# Reading a nanobody interface with an AlpA family phage regulatory protein

The target is an AlpA family phage regulatory protein from Pseudomonadota.

Target sequence: MVSPLLRRPKVQSASGLSRSTLYLRISQGLWTKPVSLGGRSVAWPESEIMALNAARIAGLPNDEVRLLVKQLEAARSQIAKGVSSNEKAKL

Starting nanobody, numbered sequentially: QVQLVESGGGLVQPGGSLRLSCAASGFTFSNYAMNWYRQVPGQGLEWVTSILPSGFTIYADSVKGRFTVSRDNPKSTVSLQMNSLKPEDTGVYYCMAYGVGPDGEEHWGQGTQVTVSS

Structure prediction before any mutation:
């Protein structure tokens, strides 16, 4: 089942981040990049917002948050680039 | 030499439980994120769950509430408790270790078969 997609205002209210802090976190690898909805429209899966909030609440260090972000982005496409090492894993 | 060895797979009826284990050696286990992936017939690899060095866990929506991942850093093991198993959980389950750093290294196990069938 696919998680709902949330636009930036809802991401901000759910996370407590200002617009500028949200984009700063993305640039630092501390928040997932948005998915395109077409045109200039972007959104984030709600499940990612919940996971990132939980990580912040738990006080994870930034290095662990960066690992979490990479895994969340990889999970968006189970067959895609994050799992492209499938051939290597079987060797 | 890095090794990850999965165990605990088997045949189980729908609604049943299994506990997978992954024994790690050859690297500093406590510094790695540990992951479970599964190869579902006809669908490629699917991420199942991750547990970070601190013990923080994340789960794929399809397994939340049914699966629990845990790690024992002194014993260099990660475990996956699978409850309320469904036929769609059938697959080869792989343990994977992912390191911190810009190049992030991946170490994969050989996999253990889980079959959920009536």
């Amino acid at each position: 089942m696919v998680s709902p997609l949330l636009r930036r205002p809802k991401v901000q209210s759910a996370s407590g981040l200002s617009r500028s802090t949200l984009y700063l976190r993305i640039s630092q690898g501390l928040w997932t990049k948005p998915v395109s909805l077409g045109g200039r429209s972007v959104a984030w899966p709600e499940s990612e917002i919940m996971a990132l909030n939980a990580a912040r609440i738990a006080g994870l260090p930034n290095d662990e948050v960066r690992l979490l972000v990479k895994q969340l982005e990889a999970a968006r496409s189970q067959i895609a680039k994050g799992v492209s090492s499938n051939e290597k894993a079987k060797l | 030499q890095v090794q990850l060895v999965e165990s605990g797979g088997g045949l189980v009826q729908p609604g049943g439980s299994l506990r997978l284990s992954c024994a790690a050696s050859g690297f500093t286990f406590s510094n790695y994120a540990m992951n479970w992936y599964r190869q579902v017939p006809g669908q490629g690899l699917e991420w199942v769950t991750s547990i970070l060095p601190s013990g923080f866990t994340i789960y794929a929506d399809s397994v939340k509430g049914r699966f629990t991942v845990s790690r024992d850093n002194p014993k260099s093991t990660v475990s996956l408790q699978m409850n309320s198993l469904k036929p769609e959980d059938t697959g080869v389950y792989y343990c994977m270790a992912y390191g911190v750093g810009p190049d992030g290294e991946e170490h994969w196990g050989q996999g253990t078969q889980v079959t959920v069938s009536s």

All structures and outcomes here are computed, and none has been measured.

## CDR2 and its neighbours

The first variant changes the binder's alanine 33 to tryptophan (CDR1) and leucine 52 to arginine (CDR2). Ala33 grazes target Leu67, and Leu52 rests against it. With both changes, binding would probably be severely compromised relative to the starting design, our initial template. No reliable pose emerges. Bulk or charge may suit this hydrophobic spot poorly.

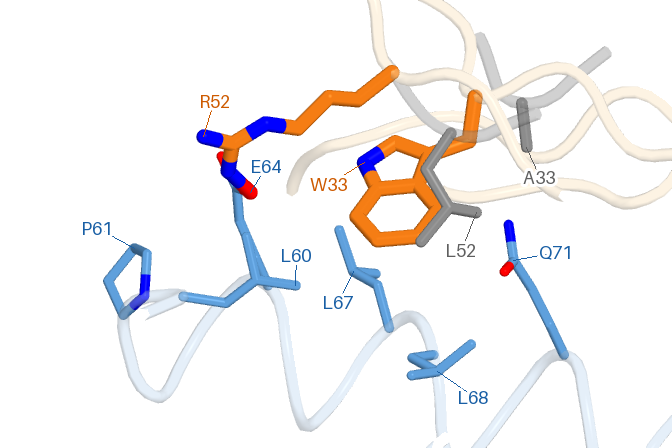
Alanine 33 to tryptophan and leucine 52 to arginine near target Leu67 and Leu68, with old side chains gray, new ones orange and target residues blue. Only one of the repeated predictions is pictured each time, with dashes for its possible hydrogen bonds; a bond that most other predictions lack is treated as absent in the text.

Next comes phenylalanine 56 to tyrosine, in CDR2. Phe56 lies across target Ala54, Ala55, Ala58, Leu60 and Leu68. The binder ends up binding worse in the prediction. The pose moves, and Tyr56 keeps the leucines but leaves the alanines, probably because their nonpolar surface offers its hydroxyl no partner.

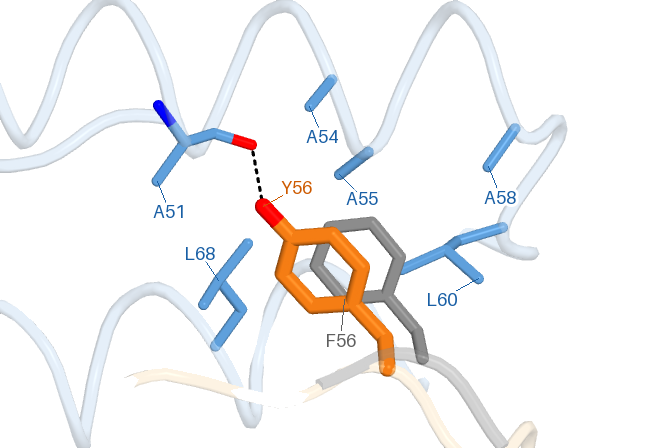
Phenylalanine 56 to tyrosine beside target Ala54, Ala55, Ala58, Leu60 and Leu68.

Now take serine 50 to glycine (CDR2) with tyrosine 98 to arginine (CDR3). Ser50 brushes target Gln71, while Tyr98 leans on target Leu67 and Lys70. This variant is expected to fall far short of the template, and its placement is uncertain. Arginine may be repelled by Lys70, or glycine may loosen the binder's strand.

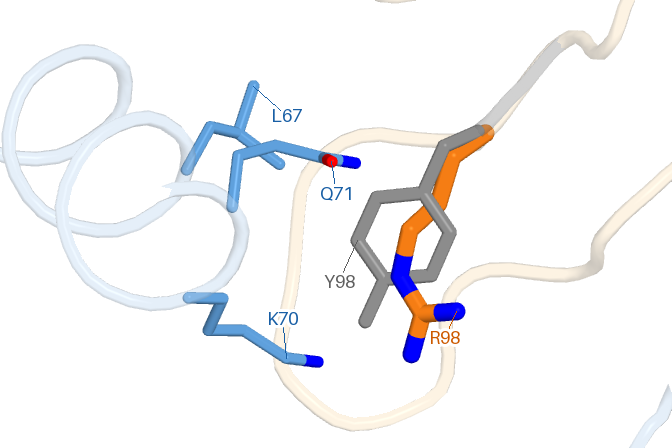
Tyrosine 98 to arginine, overlaid on the template's pose, near target Leu67, Lys70 and Gln71.

## CDR3 along the target helix

Another variant pairs asparagine 31 to aspartate (CDR1) with tyrosine 98 to leucine. Asn31 has no stable target contact, and Tyr98 meets target Leu67 and Lys70. The pair produces tighter predicted binding and becomes the template. Leu98 sits against target Lys70 and Gln71, and Asp31 just reaches Leu67. A compact hydrophobic side chain may fit the helix better, though neither change is tested alone.

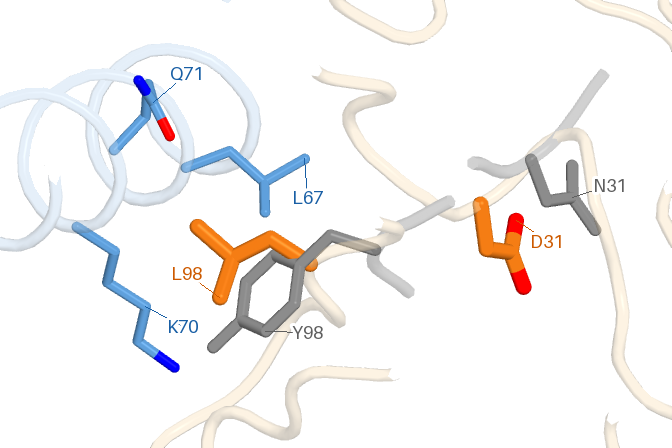
Tyrosine 98 to leucine and asparagine 31 to aspartate, with target Leu67, Lys70 and Gln71.

The binder is then changed by valine 100 to proline, at a CDR3 position resting on target Leu67. Predicted binding is enhanced, so proline is carried forward. Pro100 only skims target Leu67 and Lys70, but the pose shifts: binder Phe56 gains target Leu68 and framework Tyr94 gains target Lys88, while binder Ser50 loses a hydrogen bond to Gln71. The benefit may come from how the loop seats the binder.

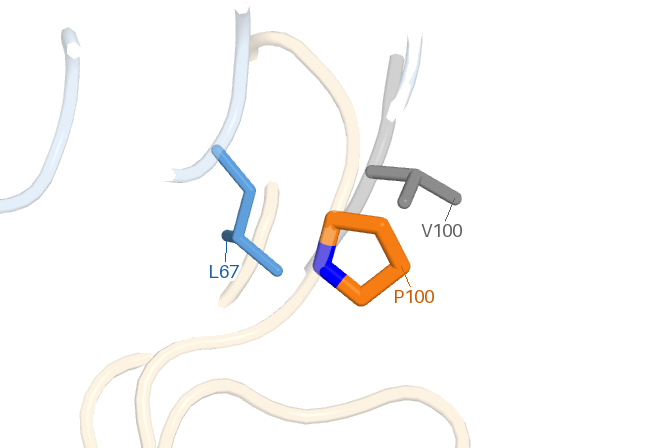
Valine 100 to proline next to target Leu67.

Consider leucine 98 to arginine with proline 100 to isoleucine. Leu98 now contacts target Leu67, Lys70 and Gln71, and Pro100 lightly touches the first two. The modelled interaction is badly undermined, with no dependable pose. Arg98 has now appeared in two poor variants, which suggests a charge conflict with Lys70, although both carry a second change.

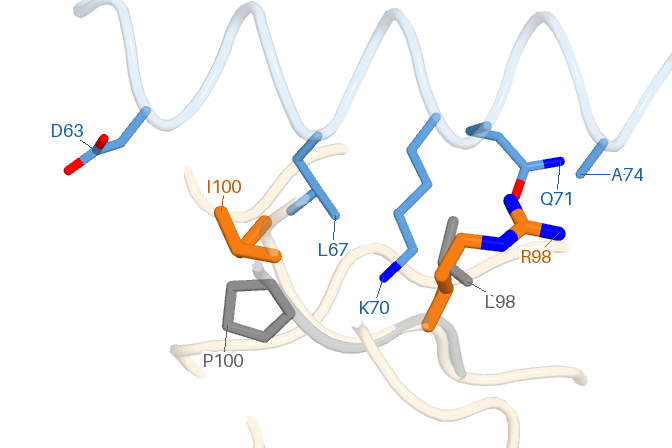
Leucine 98 to arginine and proline 100 to isoleucine, overlaid on the template's pose, near target Leu67, Lys70 and Gln71.

## Across CDR2 and CDR3

The next variant has serine 54 to arginine (CDR2) and glycine 104 to glutamine (CDR3). Ser54 hydrogen-bonds to target Glu64 through both backbone and side chain, and Gly104 grazes target Lys70. Binding would probably be compromised. Arg54 lies against target Pro61 and Glu64, keeping only the backbone bond, while Gln104 skims target Lys70 and Lys81. The pose shifts, and binder Ser50 and Asp103 gain hydrogen bonds as Asn35 loses packing against target Gln71. Serine's short reach may suit Glu64 better than an opposite charge does.

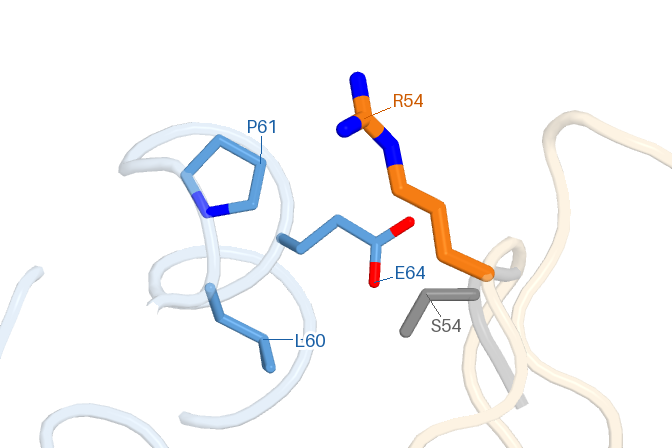
Serine 54 to arginine beside target Leu60, Pro61 and Glu64.

Then we have serine 50 to methionine with leucine 52 to glutamate. Ser50 is in slight contact with target Gln71, and Leu52 now rests on target Leu68. The binder ends up binding far worse in the model, without a convincing pose. Glutamate would put a charge against leucine and near target Glu64, though methionine could also crowd Gln71.

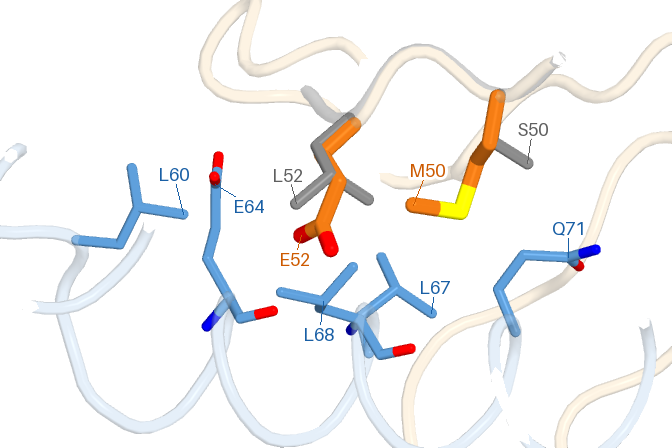
Leucine 52 to glutamate and serine 50 to methionine, overlaid on the template's pose, near target Glu64, Leu68 and Gln71.

Proline 100 to leucine replaces a residue that skims target Leu67 and Lys70. The variant is expected to roughly equal the template, which keeps proline. Leu100 reaches target Asp63, Arg66 and Leu67, but binder Phe56 loses target Leu68 and binder Leu98 loses Leu67. The gains and losses plausibly cancel, so proline's rigidity seems not to be essential.

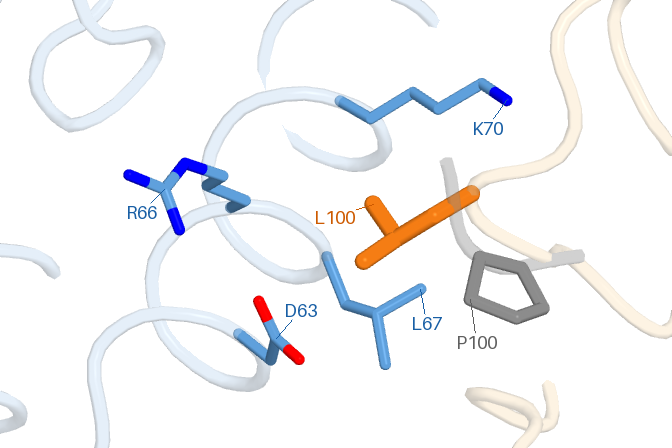
Proline 100 to leucine with target Asp63, Arg66, Leu67 and Lys70.

Leucine 52 to proline comes with aspartate 103 to asparagine (CDR3). Leu52 contacts target Leu68, whereas Asp103 has no lasting partner. Together they produce much weaker predicted binding and no trustworthy pose. Proline could distort CDR2 and give up leucine's hydrophobic contact, but the lost charge at 103 may also matter.

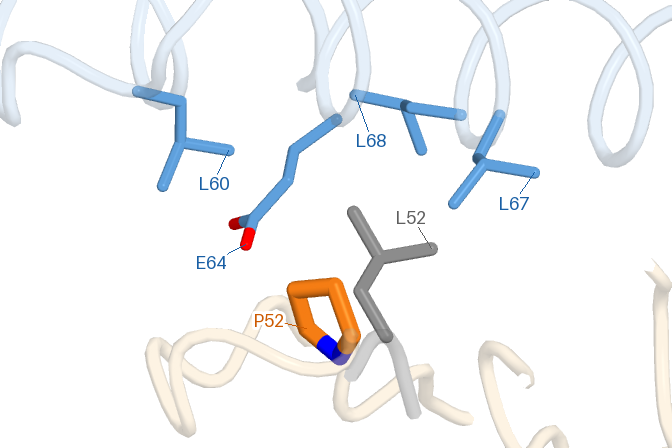
Leucine 52 to proline near target Glu64, Leu67 and Leu68.

The binder is next changed by proline 53 to isoleucine alone. Pro53, in CDR2, sits against target Glu64 and Leu67. A large predicted impairment follows. Ile53 still meets Leu67 and makes a backbone hydrogen bond to Glu64, while binder Ala33 loses Leu67 and Tyr94 loses target Lys88. These contacts hardly explain so large a drop; proline may be holding the loop in shape.

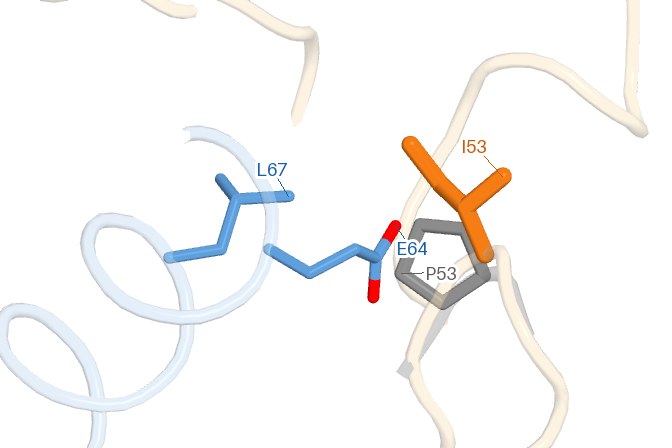
Proline 53 to isoleucine beside target Glu64 and Leu67.

Serine 54 to asparagine with leucine 98 to tryptophan alters the hydrogen-bond partner of target Glu64 and a residue lying on target Leu67, Lys70 and Gln71. The computed interaction is strongly undermined, and the binder finds no settled position. Tryptophan may be too large here, or asparagine may miss serine's bonding geometry.

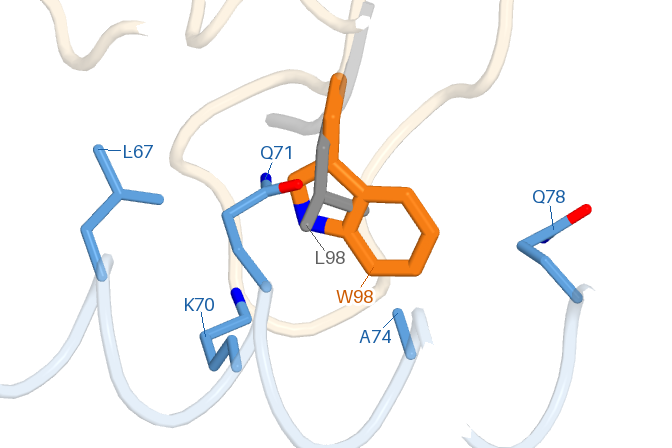
Leucine 98 to tryptophan near target Leu67, Lys70, Gln71 and Ala74.

## Around target Gln71 and Leu68

Here the changes are isoleucine 58 to threonine (CDR2) and methionine 96 to asparagine (CDR3). Ile58 contacts target Leu68 and Leu72, and Met96 brushes target Gln71. Binding would probably be improved, and this variant becomes the template. Thr58 only grazes target Ala51 and Leu68, and Asn96 has no steady contact. As the pose shifts, framework Trp108 gains target Gln78, while binder Phe56, Tyr94 and Leu98 lose target Leu68, Lys88 and Leu67, respectively. The contacts give no clear explanation, though smaller side chains may let the binder settle differently.

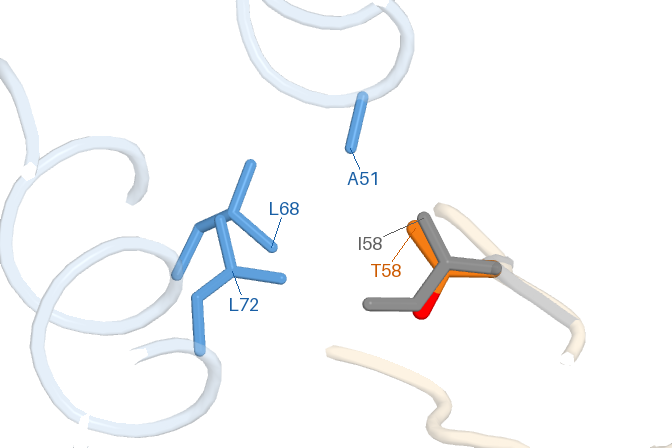
Isoleucine 58 to threonine with target Ala51, Leu68 and Leu72.

Serine 50 to threonine adds a methyl group to a residue that now both touches and hydrogen-bonds to target Gln71. The binder is predicted to bind about as well as before, and serine stays. Thr50 keeps the contact without the hydrogen bond, suggesting that small size matters more than that bond.

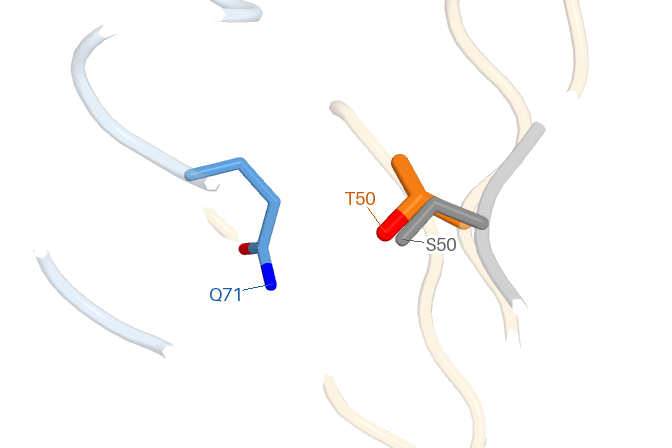
Serine 50 to threonine next to target Gln71.

Now combine serine 50 to histidine with phenylalanine 56 to leucine. Ser50 bonds to target Gln71, and Phe56 covers target Ala54, Ala55, Ala58 and Leu60. The variant is expected to fall well below the template and cannot be placed reliably. Histidine may crowd Gln71, and leucine may cover too little of the hydrophobic patch.

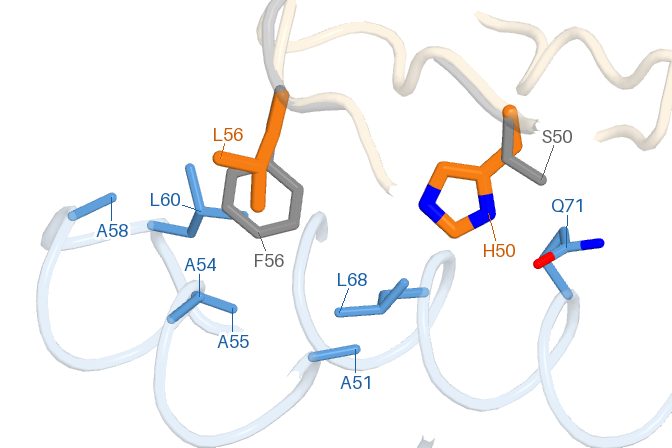
Phenylalanine 56 to leucine and serine 50 to histidine, overlaid on the template's pose, near target Ala54, Ala55, Ala58, Leu60 and Gln71.

## The loops facing target Glu64 to Gln71

Asparagine 35 to serine (CDR1) is paired with proline 53 to lysine. Asn35 touches and hydrogen-bonds to target Gln71, while Pro53 meets target Glu64 and Leu67. The pair produces weaker predicted binding. Ser35 scarcely reaches Gln71, and Lys53 forms a salt bridge with target Asp63, keeping Glu64 but leaving Leu67. The bridge apparently cannot repay the loss of asparagine's bond, proline's shape, or both.

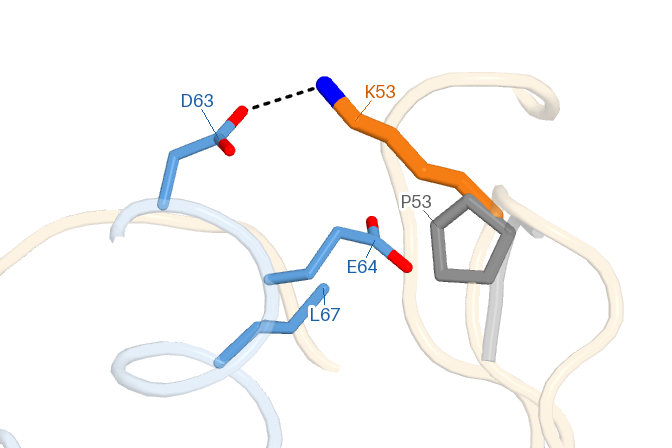
Proline 53 to lysine with target Asp63, Glu64 and Leu67.

The binder is changed by glycine 101 to leucine, in CDR3, where the backbone hydrogen-bonds to target Lys70. Predicted binding is greatly impaired. Leu101 lies against target Arg66, Leu67 and Lys70, but the bond disappears and the pose shifts. Despite new contacts elsewhere, binder Tyr37, Leu52 and Phe56 lose target Gln78, Leu68 and Ala58, respectively. Glycine probably allows a close backbone approach that leucine prevents.

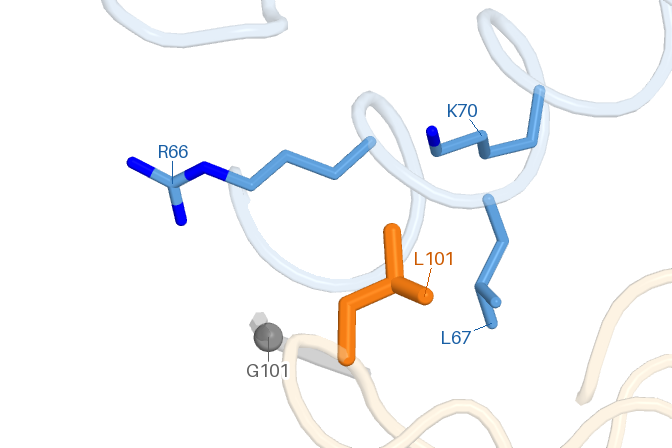
Glycine 101 to leucine beside target Arg66, Leu67 and Lys70.

## What the target asks of a binder

The best design carries Asp31, Thr58, Asn96, Leu98 and Pro100. It is predicted to bind far better than the start, with a confidently modelled interface.

Final sequence: QVQLVESGGGLVQPGGSLRLSCAASGFTFSDYAMNWYRQVPGQGLEWVTSILPSGFTTYADSVKGRFTVSRDNPKSTVSLQMNSLKPEDTGVYYCNALGPGPDGEEHWGQGTQVTVSS

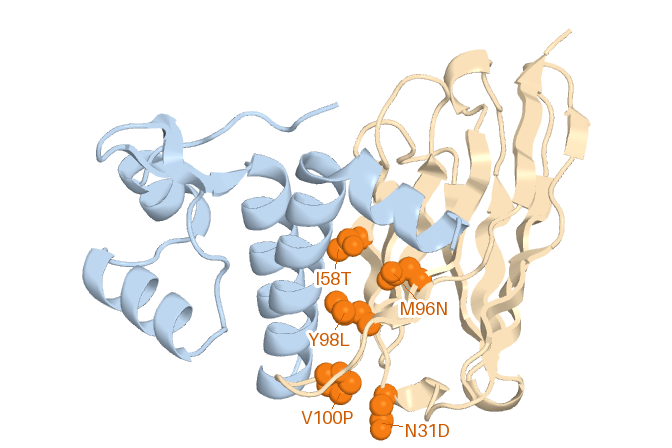
The final complex, with the target pale blue, the binder pale orange and side chains that differ from the start as orange spheres.

In CDR2, the predictions favor Phe56 on the target's Ala54, Ala55, Ala58 and Leu60 patch, Leu52 on target Leu68, and Pro53 and Ser54 at target Glu64. Target Gln71 suits modest polar partners: binder Asn35, and serine or threonine at 50.

In CDR3, they favor leucine at 98, proline or leucine at 100, and glycine at 101, whose backbone joins those of Gly99 and Gly104 in bonding to target Lys70. Binder Ala33 meets target Leu67, while framework Trp47 rests on target Ala75, and Tyr37 and Trp108 on target Gln78. Thr58 and Asn96 are favored as a pair.

The clearest things to avoid are tyrosine at 56, isoleucine at 53 and leucine at 101, each tested alone. With less certainty, since they come from paired changes, the predictions also disfavor charge or proline at 52, arginine or tryptophan at 98, longer side chains at 54, and bulk at 33 or 50.